# Side-chain replacements in a minibinder for a reductase activating protein

Target, the anaerobic ribonucleoside-triphosphate reductase activating protein from Actinomycetes: MAEMTRLSVARTLDHCTVLGPGTRAVIWVQGCPLRCRGCVAAETLPFDGGTAHSVTELADWLCGVPGVEGVTLSGGEPFSQAAGLAALLDEVRSRRPGFSAMAYSGLRYEALRRGGPDRRALLRRLDLLVDGPYVASRRHGLRWRGSSNQRVIALTDRYPHLASEPDVSAGVELSVEADGSLSWAGVPPAPGFREGFEERLAARGFVLRAEARRET

Starting design, a 63-residue minibinder: NELREPTSELTELDPERGLAVVTYTDRYGELHILRIFYEKDMPLEEVLERVERAKEVFVEFFS

The site combines a target strand, V172 to E177, with a helix bearing F193, F197, R200, L201 and R204, followed by F206 in a loop. The binder's third strand pairs with the target strand through backbone hydrogen bonds, and its first helix lies against the target helix. All structures and binding outcomes here are computed, not measured.

Each trial makes one replacement in the baseline, meaning the best design so far, and is compared with it.

## Trial 1: E60W

How does E60W affect binding?

Predicted binding is about the same, so the starting design remains the baseline. On the binder's helix, E60 forms a salt bridge with target R204. Tryptophan gives that up and rests against target R200, while new contacts appear elsewhere with target V172 and A178. The gains may offset the lost charge pair.

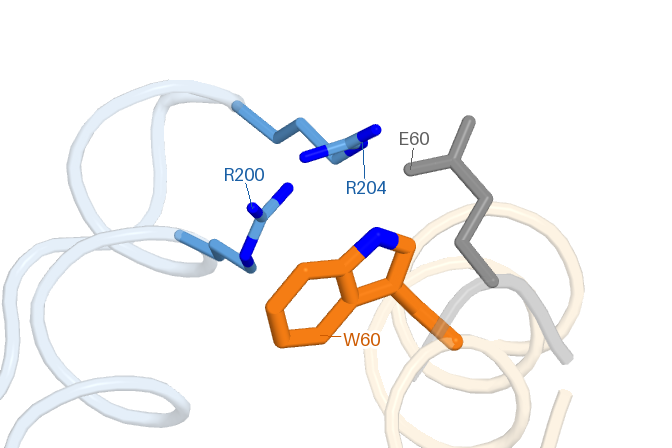
E60W beside target R200 and R204, with the old side chain gray, the new one orange and target residues blue. These views use one predicted model apiece and draw its polar contacts as dashes; the text goes by what most predictions agree on, which may be fewer bonds.

## Trial 2: V57R

Should I prioritize V57R when choosing which binders to make?

No, predicted binding falls sharply, and valine stays. V57, on the binder's helix, nestles among target F197, R200, L201 and R204. With arginine, the binder has no reliably modelled placement. A long, positive side chain probably fits poorly in a hydrophobic patch bordered by target arginines.

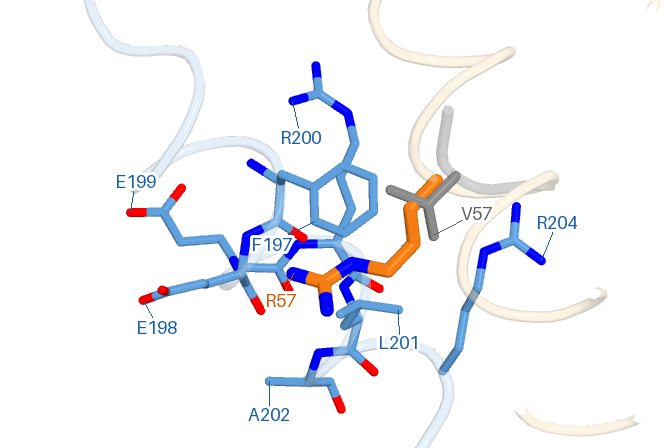
The V57R variant laid onto the baseline's pose, near target F197, R200, L201 and R204.

## Trial 3: V57L

Does the V57L variant bind the target more tightly than the baseline?

No, predicted binding is essentially unchanged, and the baseline stands. Leucine keeps target L201 and R204 but trades F197 and R200 for F206. The binder shifts, and its I33 takes over from F37 in a backbone bond to target L174. The extra bulk seems to be accommodated by rearrangement, without benefit.

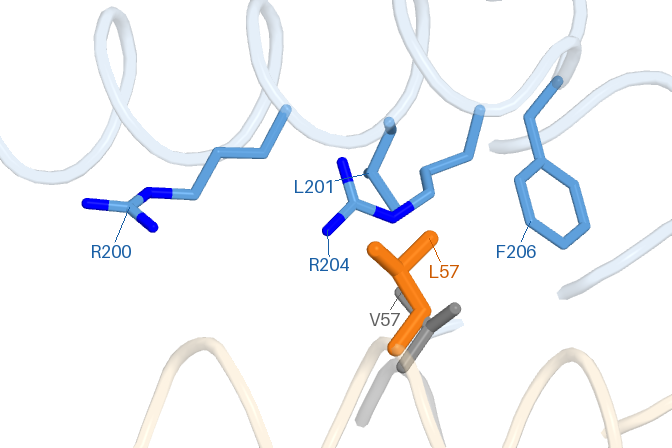
V57L with the old binder laid onto the new pose, beside target R200, L201, R204 and F206.

## Trial 4: I33V

Does I33V make the binder less effective?

Yes, it is predicted to bind less well, so isoleucine stays. I33, in the binder's pairing strand, makes a backbone hydrogen bond with target V172. Valine could make the same bond, yet the variant's position on the target becomes uncertain. The contacts do not explain why.

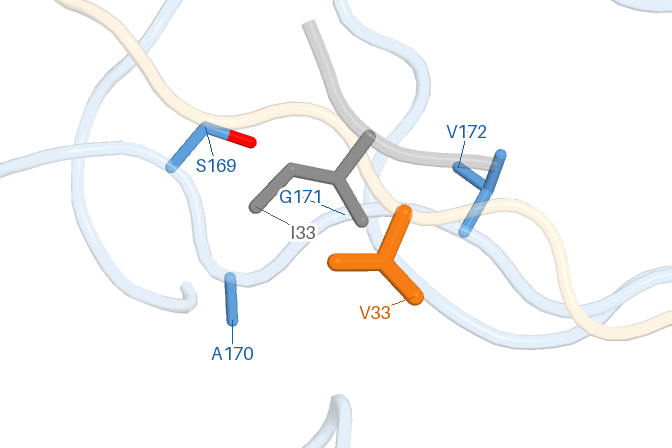
I33V alongside target S169, A170, G171 and V172.

## Trial 5: R50M

Which way does binding move with R50M?

Sharply upward in the prediction, and R50M enters the baseline. On the binder's helix, R50 leans on target F206, whereas methionine reaches both F206 and V176. Binder L34 also gains contact with target V172, and binder I36 with target L174. A flexible, uncharged side chain probably suits this hydrophobic spot because it avoids the cost of partly burying a charge.

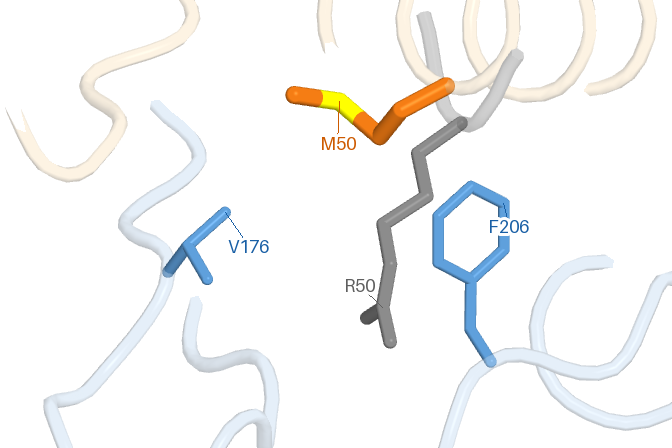
R50M with target V176 and F206.

## Trial 6: A54G

What is the binding outcome of A54G?

Predicted binding is severely impaired, and the replacement is dropped. A54, on the binder's helix, sits against target F206, which glycine only grazes. Removing the methyl group probably leaves a gap, and glycine's flexibility may also destabilize the helix.

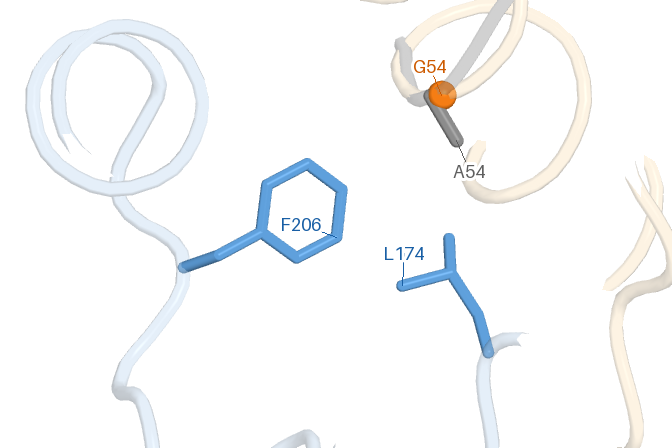
A54G near target L174 and F206.

## Trial 7: L34V

Does L34V deserve priority among binders to make?

No, computed binding drops steeply, so leucine remains. Either side chain at this binder strand position touches target V172 and L174. Elsewhere, binder F58 loses target F193 while binder F61 gains target R200. The shorter, branched valine may disturb neighboring packing, though its own contacts do not account for so large a fall.

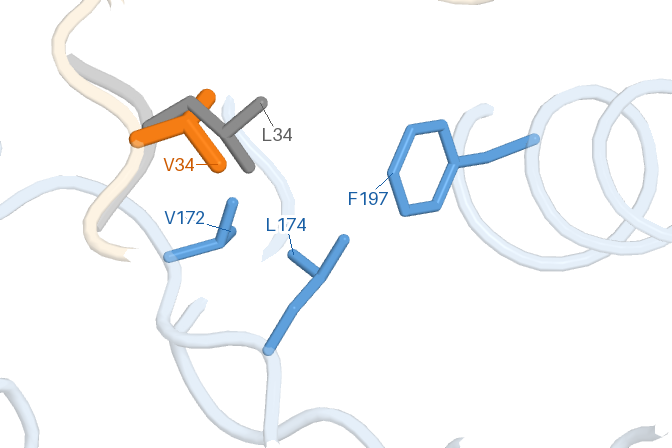
L34V with target V172, L174 and F197.

## Trial 8: E56R

Does E56R give a tighter hold on the target than the baseline has?

No, modelled binding is essentially the same, and glutamate stays. E56, on the binder's helix, forms a salt bridge with target R204, which the new arginine hardly reaches. That bridge appears dispensable, perhaps because a charge here can turn toward water.

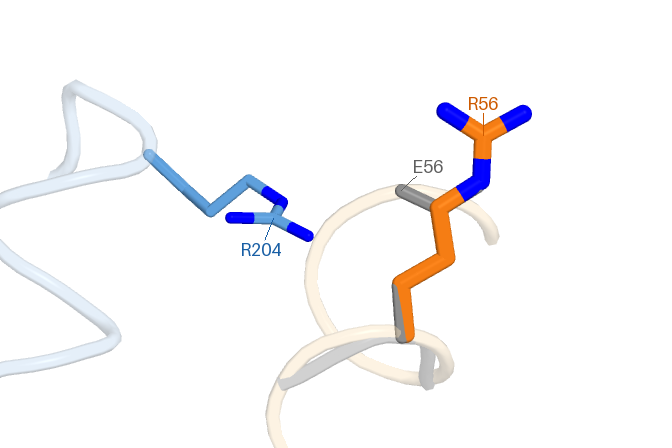
E56R next to target R204.

## Trial 9: A54S

Does A54S render the binder less effective?

Yes, predicted binding is weaker, and alanine is retained. Where alanine presses on target F206, serine only brushes F206 and L174. Binder Y38 gains target V176, but binder E56 loses its bridge to target R204. Taken with the glycine result, this suggests that position 54 benefits from a nonpolar, helix-favoring residue.

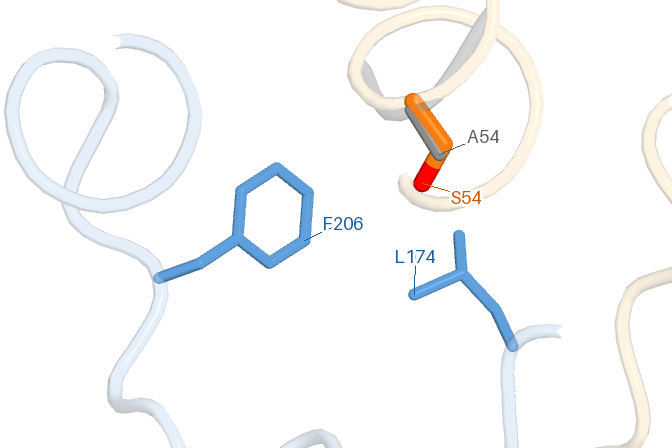
A54S near target L174 and F206.

## Trial 10: L34F

In which direction does L34F take binding?

Far downward, by the prediction, so the baseline holds. Phenylalanine keeps leucine's contact with target V172 but exchanges L174 for F193, and binder F61 loses target G192. Since both a smaller and a larger hydrophobic residue fare badly, this position seems to depend on leucine's shape.

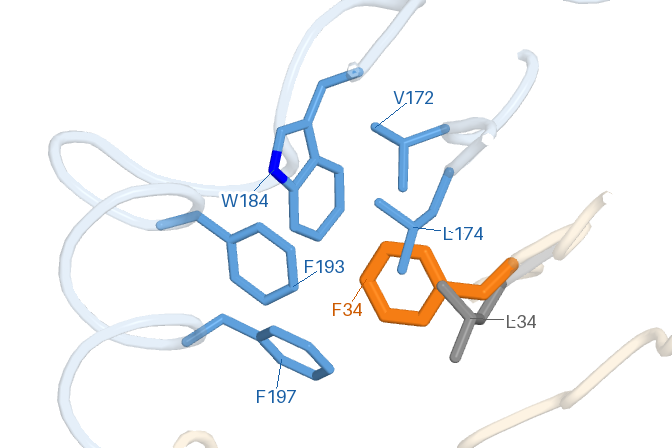
L34F among target V172, L174, W184, F193 and F197.

## Trial 11: V57T

How does binding fare with V57T?

It is predicted to be about unchanged, and threonine is not adopted. It keeps valine's packing against target F197, R200 and L201, and meets R204 through a hydrogen bond instead. The two side chains are similar in shape, and the bond may just repay the cost of placing a hydroxyl here.

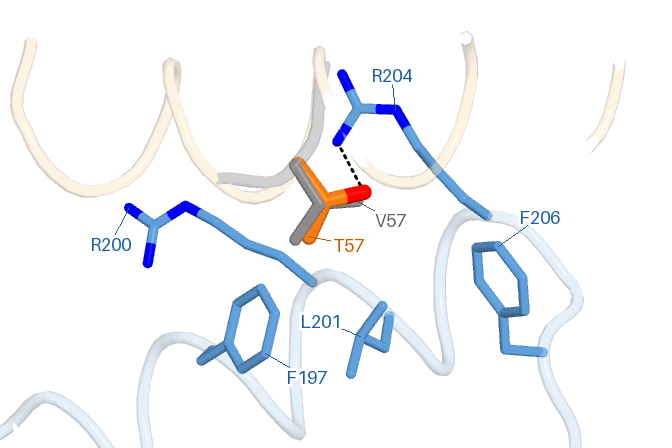
V57T with target F197, R200, L201, R204 and F206.

## Trial 12: E39V

Should I favor E39V when picking binders to make?

There is no particular reason to: expected binding is level, and the baseline stays. E39, in a binder loop, only skims target V176, E177 and A178, while valine settles against V176. Extra hydrophobic contact at this end of the strand apparently adds little.

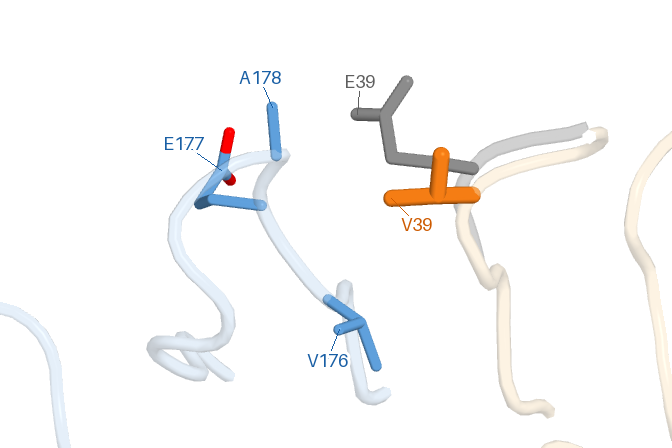
E39V beside target V176, E177 and A178.

## Trial 13: V57K

Does the V57K variant bind more tightly than the baseline?

No, predicted binding is far weaker, and lysine is set aside. Valine's seat among target F197, R200, L201 and R204 gives way to a complex with no dependable arrangement. As with arginine, length and positive charge near the target's arginines are the likely problem.

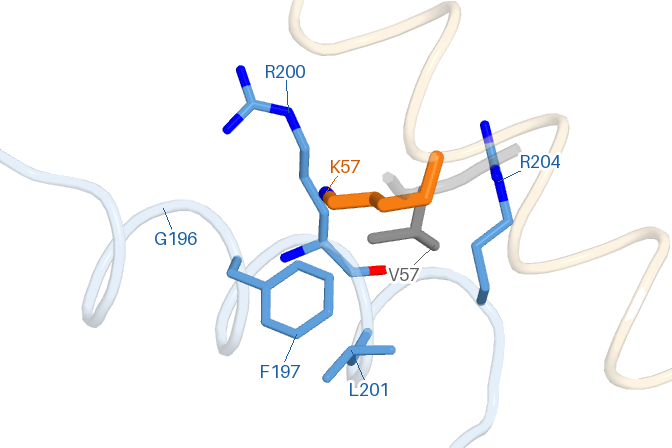
The V57K variant laid onto the baseline's pose, near target G196, F197, R200, L201 and R204.

## Trial 14: V57A

Does V57A leave the binder less effective?

No, it is predicted to be more effective, and V57A joins R50M in the baseline. Alanine still touches target F197, R200 and L201 but releases R204, against which binder E56 now packs. Binder I36 loses target L174. Alanine's small size and preference for helices may let the two helices sit together more comfortably than valine, threonine or leucine allows.

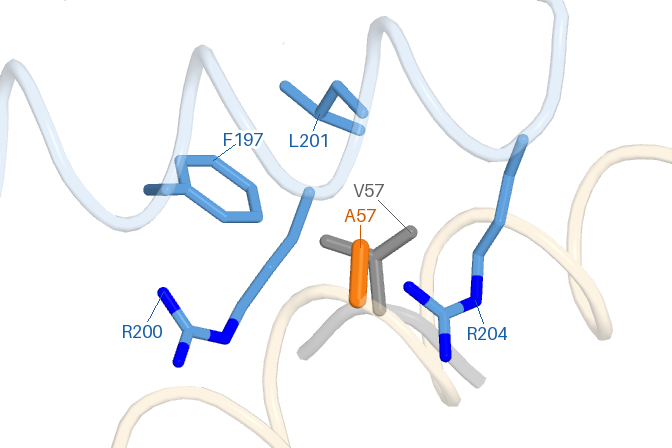
V57A with target F197, R200, L201 and R204.

## Trial 15: R35K

Which way does R35K move binding?

Upward, as modelled, and R35K is carried forward too. In the binder's pairing strand, lysine preserves arginine's backbone bonds to target V172 and L174, its hydrogen bond to T17 and its packing against E173. It adds contact with target V18, and binder I36 regains target L174. The slimmer tip may fit better while keeping a positive charge near the target's E173.

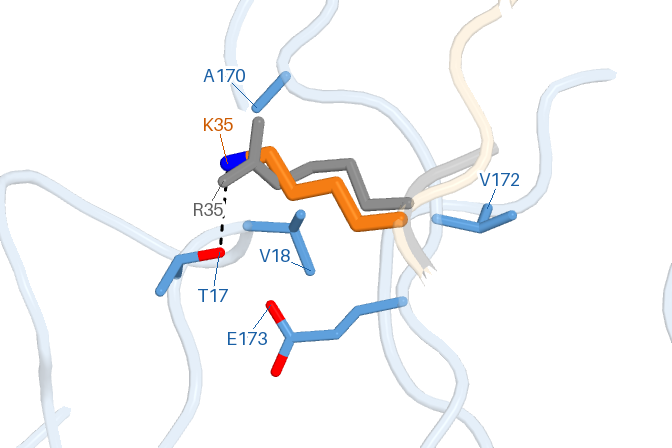
R35K among target T17, V18, A170, V172 and E173.

## Trial 16: Y28F

What does Y28F do to binding?

Computed binding is about the same, so tyrosine stays. Y28, in a binder loop, lies against target R139, whereas phenylalanine makes no consistent contact with the target. Binder I36 also loses target L174. Neither contact appears decisive.

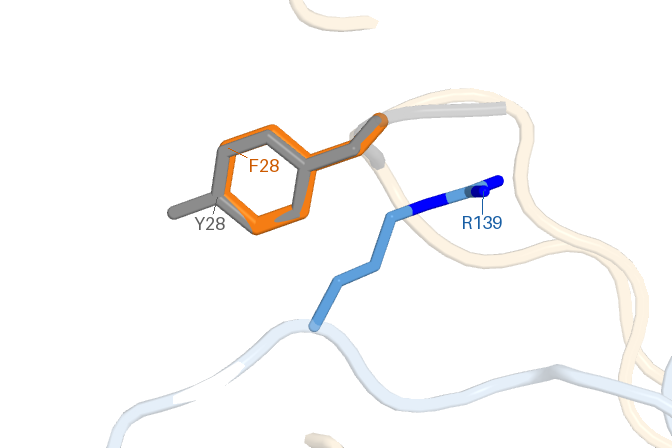
Y28F near target R139.

## Trial 17: E60I

Is E60I worth prioritizing?

No, predicted binding falls, and glutamate is kept. E60 now rests against target R200 as well as bridging to R204, and isoleucine keeps only the R200 contact. Binder F61 moves from target A190 and G192 to F197 and R200. Tryptophan lost the same bridge without penalty in an earlier baseline, so isoleucine's branched shape, less suited to a helix, may contribute.

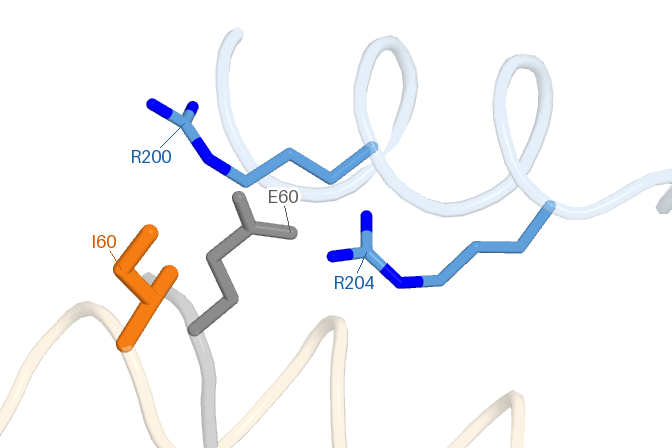
E60I beside target R200 and R204.

## What does this target want from a binder?

The best design overall carries R35K, R50M and V57A, and is predicted to bind far better than the start, with a confidently modelled interface.

Its sequence: NELREPTSELTELDPERGLAVVTYTDRYGELHILKIFYEKDMPLEEVLEMVERAKEAFVEFFS

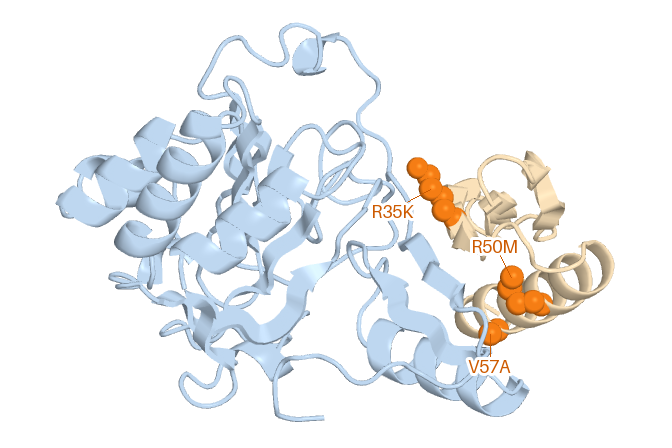
The final complex, with the target pale blue, the binder pale orange and the side chains changed by R35K, R50M and V57A as orange spheres.

The predictions favor a binder strand, positions 33 to 37, whose backbone pairs with target V172, L174 and V176. Along it they prefer isoleucine to valine at 33, leucine to valine or phenylalanine at 34, and lysine to arginine at 35.

On the binder's helix, they favor nonpolar side chains sized to their space: methionine at 50 against target V176 and F206, alanine at 54 against F206, and alanine at 57 against F197, R200 and L201. Binder F58, F61 and F62 cover the target around P189, F193 and F197, although no trial varies them.

The replacements to avoid on that helix are long, positive residues at 57, glycine or serine at 54, and isoleucine at 60. Binder positions 28, 39 and 56 each tolerate the one alternative tried, suggesting that predicted binding depends more on fit at the hydrophobic center than on these loop contacts or any single salt bridge.